The target is shikimate kinase from Arcobacteraceae.

Target sequence: MKKNNIILIGFMGVGKGTVARAMVKESLMYAIDTDDLIESIENRAIKKIFANDGEAYFRNLEKKIALWLEESVENTIISTGGGFYRQENLKNIGTVIYLKSSFDGILKRIKKAPNAKNKLKKRPLLQNKKEAMKLYDTRVKEYERVADIIVDVENRDLEFIVKEILGQIK

Starting minibinder, 72 residues: MSEEEKRLLERIRREAKKVLKEKGYDFDVEPLMEEAAKKGNFEGALAYIFYRQGMNPEVFEILKKIYERLKR

Every structure and outcome here is a computer prediction of how the proteins meet, and none is a lab measurement.

Against the starting design, which serves as the template until a variant beats it, the binder mutation K39->L likely loses on binding. The lysine, in helix 2, lies against target L28 and Y30 and hydrogen-bonds to the backbone of target M29. Leucine offers hydrocarbon but no side-chain donor, which may be the problem. The variant cannot be placed reliably on the target, so its own contacts are unknown.

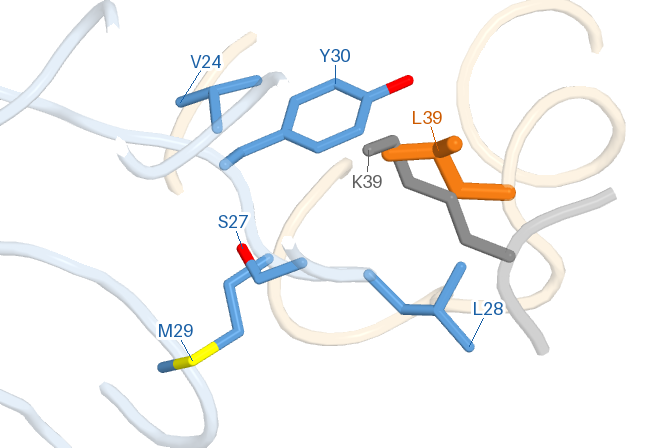
K39->L near target V24, S27, L28, M29 and Y30, with the old side chain in gray, the new one in orange and target residues in blue. Throughout, dashed lines are the polar contacts of just the one model drawn; the text counts only contacts that most of the models share.

If E35->Q/F50->L/Y51->I is made, binding is likely to be poorer. In the template, E35 of helix 2 rests on target Y30. In binder helix 3, F50 meets target W68, while Y51 covers target I32, D36 and L37 and hydrogen-bonds to D36. The variant has no dependable binding position. Shrinking both aromatic residues may leave too little contact, but the mutations cannot be judged separately.

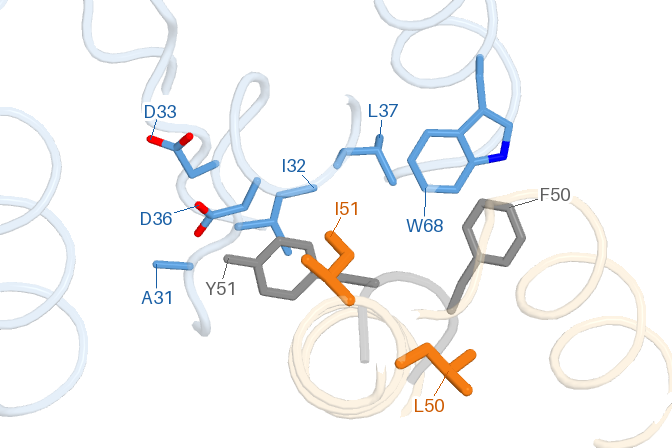
Y51->I and F50->L beside target A31, I32, D33, D36, L37 and W68.

The predicted effect of G44->A on binding is unfavorable. This glycine in binder helix 3 only grazes target Y30, E74, N75 and T76, yet with alanine the placement of the binder becomes uncertain. Having no side chain may be what lets the helix approach closely here.

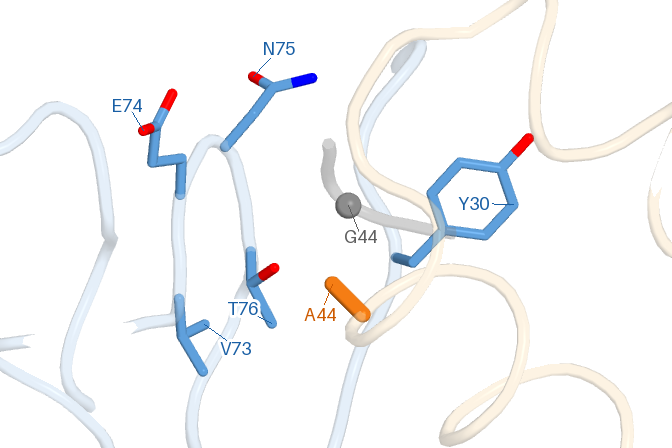
G44->A with target Y30, V73, E74, N75 and T76.

Relative to the template, K39->S is expected to make a poorer binder. Serine can hydrogen-bond, but it is probably too short to reach the backbone of target M29 or to cover L28 and Y30 as lysine does. No convincing complex emerges to check this against.

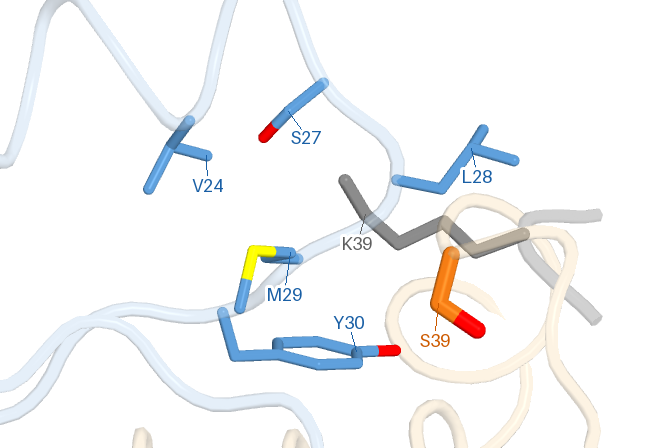
K39->S overlaid on the template's pose, with target V24, S27, L28, M29 and Y30.

The G44->I variant is predicted to lose affinity. It puts a bulky, branched side chain where binder helix 3 skims target Y30 and the loop around N75, and its position on the target is unresolved. Since alanine also loses, a shortage of room is a reasonable inference.

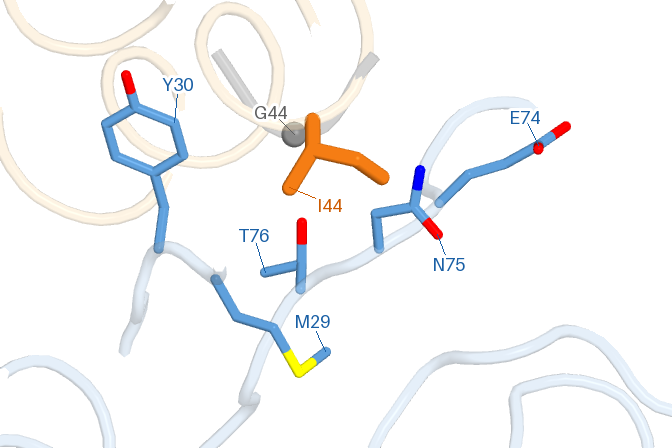
G44->I overlaid on the template's pose, with target M29, Y30, E74, N75 and T76.

Against the template, K39->G likely loses on binding. Glycine removes the whole side chain that touched target L28 and Y30 and bonded to M29, and no clear binding mode remains. Glycine also tends to loosen helices, though that would not explain the loss with leucine.

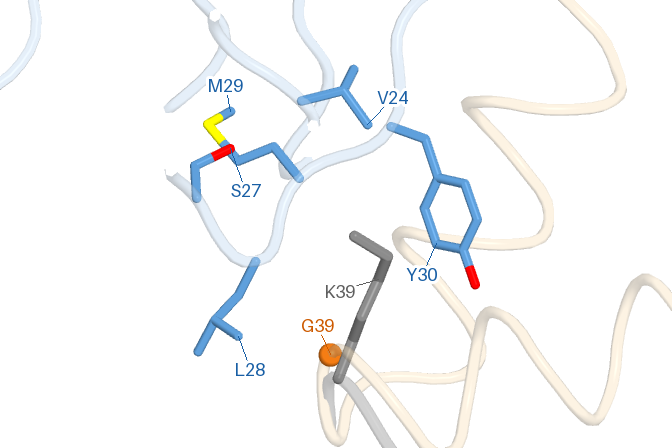
K39->G overlaid on the template's pose, with target V24, S27, L28, M29 and Y30.

With N41->L, binding is likely to be poorer. N41 sits in the binder loop between helices 2 and 3, hydrogen-bonding to the backbones of target L28 and N75 and to the N75 side chain. Leucine is similar in size but has no amide, so the missing polar bonds may explain why this variant cannot be placed with confidence.

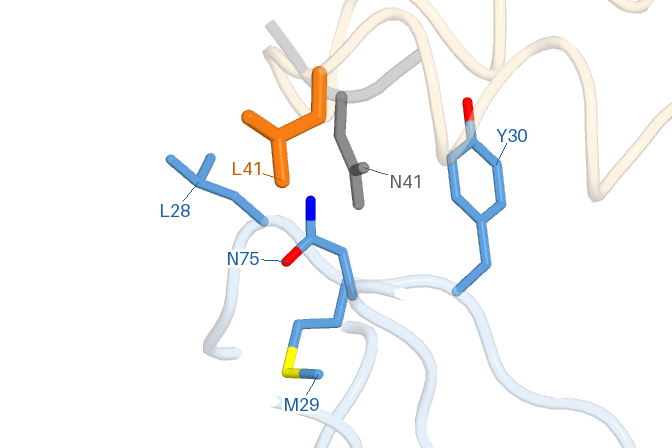
N41->L overlaid on the template's pose, with target L28, M29, Y30 and N75.

The computed effect of P57->F on binding is strongly favorable. The proline, in binder helix 4, has no consistent target contact, whereas phenylalanine settles against target W68. Burying aromatic surface is a plausible source of the gain, and replacing proline may also affect the helix.

Other contacts shift too. Binder E35 gains backbone and side-chain hydrogen bonds to target Y30, and binder K39 reaches the backbone of target V24. Binder N41 loses its bond to the side chain of target N75, and binder M55 leaves target L37 and I41. This variant becomes the template.

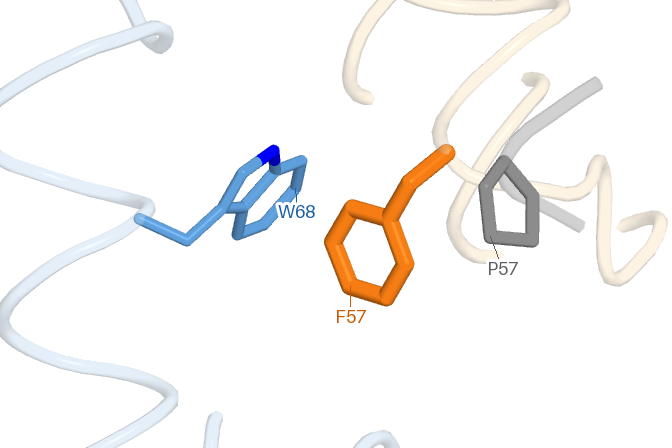
P57->F beside target W68.

Relative to the new template, K39->G/E43->M/K64->R is predicted to make a much poorer binder. Before the change, binder K39 bonds to the backbones of target V24, S27 and M29. Binder E43, in helix 3, bonds to target N75 but lies near the like-charged E74. Binder K64, in helix 4, forms a salt bridge with that E74 and bonds to the backbone of target S72. The variant has no trustworthy pose. K39->G has already lost alone and is a natural suspect, but the other mutations may contribute.

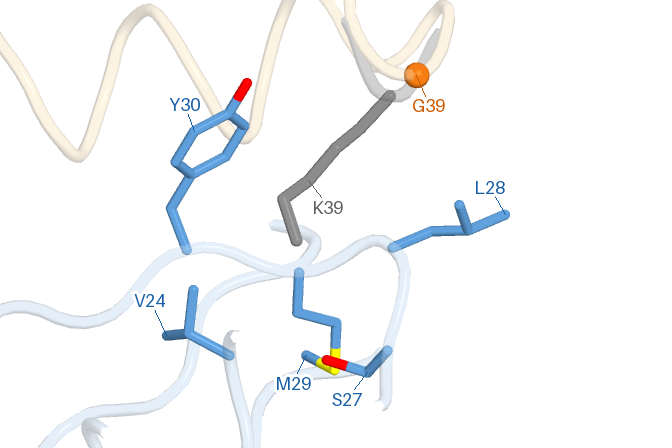
K39->G overlaid on the template's pose, with target V24, S27, L28, M29 and Y30.

The E35->M variant gains predicted affinity. Binder position 35 gives up its side-chain hydrogen bond to target Y30 while keeping the backbone bond and the packing, and binder K39 loses its bond to target M29. Methionine's flexible, nonpolar chain may suit the tyrosine ring better than a carboxylate, which is costly to take out of water. M35 joins F57 in the template.

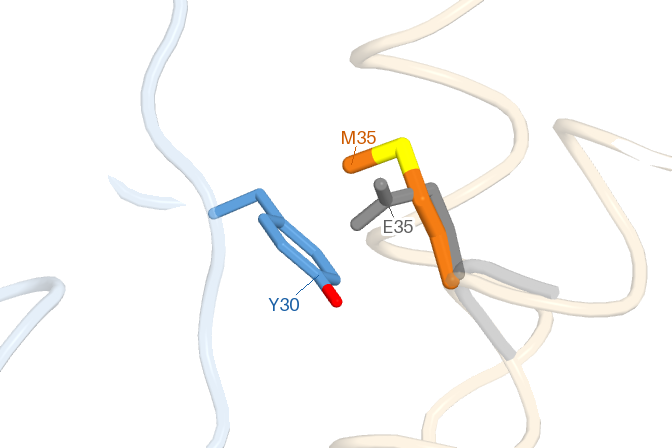
E35->M beside target Y30.

Against this template, K38->I/F50->Y/Q53->I likely loses on binding. Binder position 38, in helix 2, only brushes target Y30 with either residue, and position 53, in helix 3, has no lasting contact before or after. Binder Y50 keeps target W68 but loses the L37 contact that phenylalanine made, and binder F57 comes off W68. The added hydroxyl may disturb this nonpolar cluster, although no variant tests it alone.

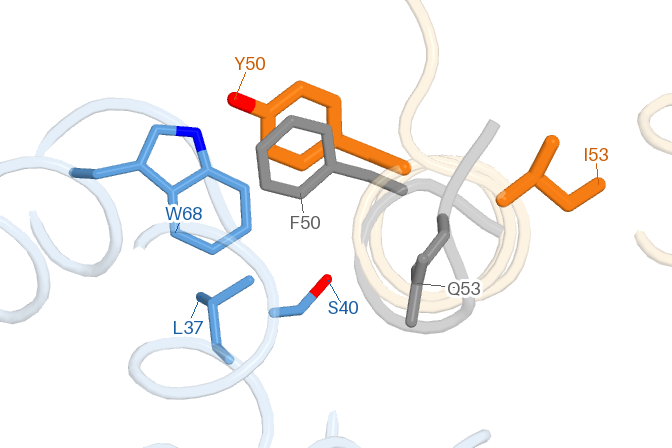
F50->Y and Q53->I with target L37, S40 and W68.

If K39->Y/A45->I/F60->H is made, binding is likely to be far poorer. Tyrosine replaces the binder lysine that bonds to the backbones of target V24 and S27. Isoleucine adds bulk where A45, in binder helix 3, sits against target Y30. Histidine brings a more polar ring where F60, in binder helix 4, meets target W68 and S72. Any of these could hurt, and without a reliable complex the blame cannot be divided.

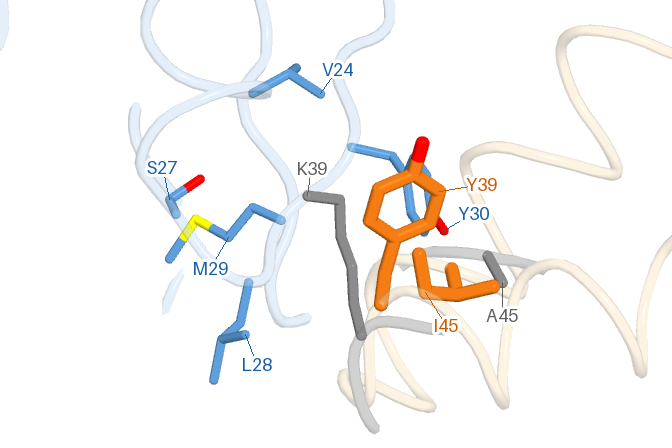
K39->Y and A45->I overlaid on the template's pose, with target V24, S27, L28, M29 and Y30.

For E34->R/Y51->T/R52->K, the modelled effect on binding is favorable. Binder T51 gives up tyrosine's contact with target D33 and its hydrogen bond to D36, but still touches I32, D36 and L37 and adds a backbone hydrogen bond to target S40. Next along helix 3, binder K52 forms a salt bridge with target D36, where arginine had no regular partner. Position 34, in binder helix 2, makes no stable contact either way. The new polar contacts may explain the gain, but the credit belongs to the set, and all three mutations enter the template.

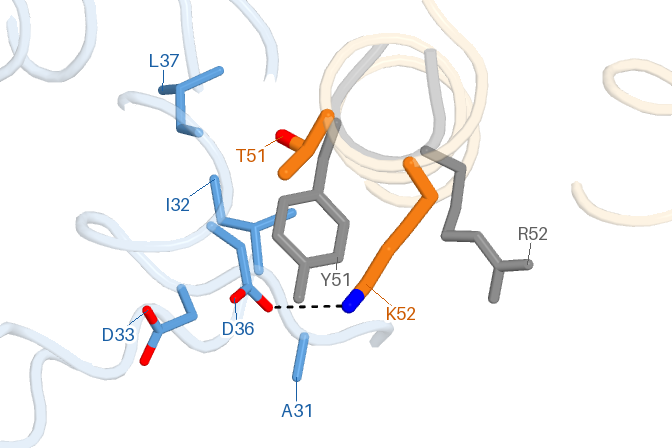
Y51->T and R52->K with target A31, I32, D33, D36 and L37.

Relative to the updated template, K39->S is expected to make a far poorer binder. Serine touches only target Y30, giving up lysine's packing against L28 and M29 and its bonds to the backbones of V24 and S27. This supports the idea that the position needs reach as well as a donor.

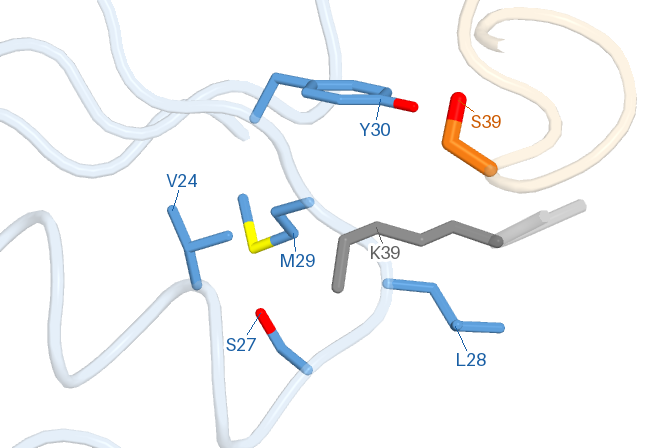
K39->S with target V24, S27, L28, M29 and Y30.

The K39->D variant loses a great deal of predicted affinity. Aspartate touches target L28 and Y30 and even hydrogen-bonds to Y30, but the bonds to the V24 and S27 backbones disappear, as does the bond from binder T51 to target S40. A carboxylate cannot donate to backbone carbonyls, which probably makes it a poor substitute for lysine's amine.

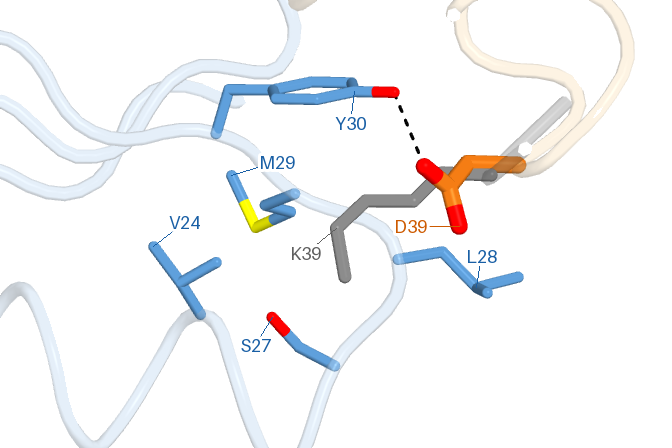
K39->D with target V24, S27, L28, M29 and Y30.

Against the template, F60->E likely loses on binding by a wide margin. The binder's phenylalanine lies against target W68 and S72, and with glutamate there the binder finds no well-defined position. Trading a nonpolar ring for a charge probably spoils the packing around W68, a reading that also fits the variant containing F60->H.

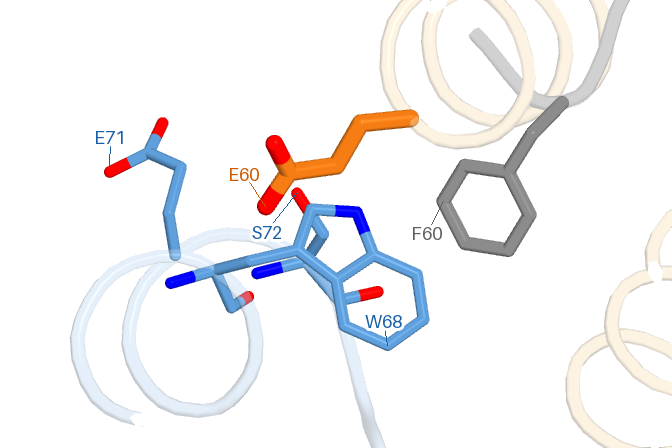
F60->E overlaid on the template's pose, with target W68, E71 and S72.

With Y48->R, binding is likely to be much poorer. In the template, this tyrosine in helix 3 makes only light contact with target Y30, A31 and I32. Arginine gains a hydrogen bond to the backbone of A31, while binder T51 loses its bond to target S40. That exchange does not readily explain so large a loss.

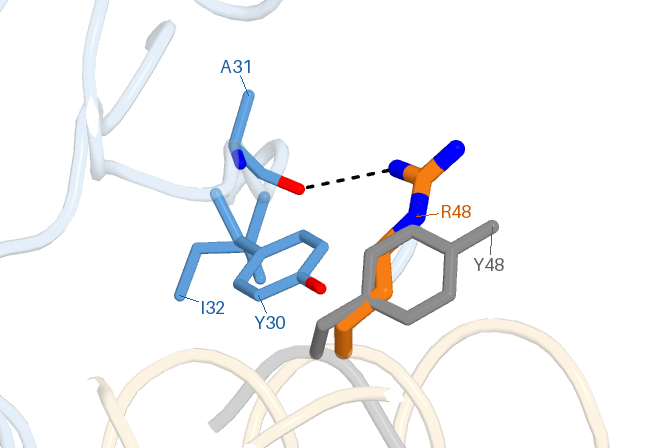
Y48->R with target Y30, A31 and I32.

The best design overall carries E34->R/E35->M/Y51->T/R52->K/P57->F. It is predicted to bind far better than the starting design, and its interface is modelled with confidence.

Final sequence: MSEEEKRLLERIRREAKKVLKEKGYDFDVEPLMRMAAKKGNFEGALAYIFTKQGMNFEVFEILKKIYERLKR

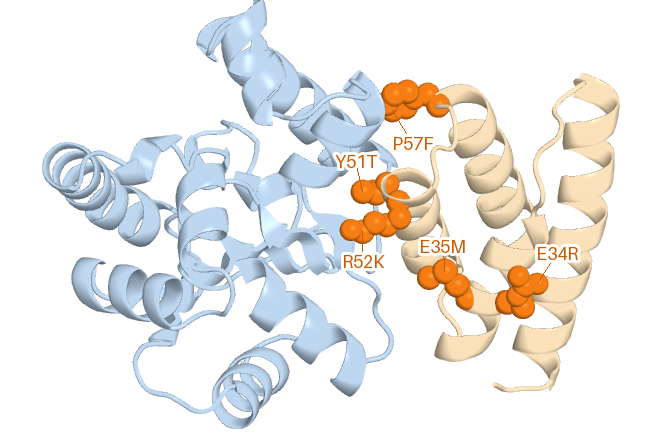
The whole final complex, with the target in pale blue, the binder in pale orange and the side chains that differ from the start as orange spheres.

The predictions favor a binder that surrounds target W68 with nonpolar rings, supplied here by F50, F57 and F60. Adding F57 gives the only large gain, and every variant with a more polar residue at binder position 50 or 60 loses, though only F60->E is tested alone. Around target Y30, they favor methionine over glutamate at binder position 35 and glycine at 44, with the small A45 retained beside it.

At the target backbone from V24 to M29, the predictions favor a long, positively charged donor at binder position 39, where every replacement tried for lysine loses. Nearby, they prefer asparagine to leucine at binder position 41, bridging target L28 and N75. Along the target helix carrying D36 and S40, they favor a compact T51 and a salt-bridging K52 on the binder, introduced together with R34.

What the predictions disfavor is shortening binder K39 or removing its charge, adding bulk at G44, placing an acid at F60, or swapping Y48 for arginine. The results at G44 and Y48 also suggest caution with residues that hardly contact this target, since changing them can still cost predicted affinity.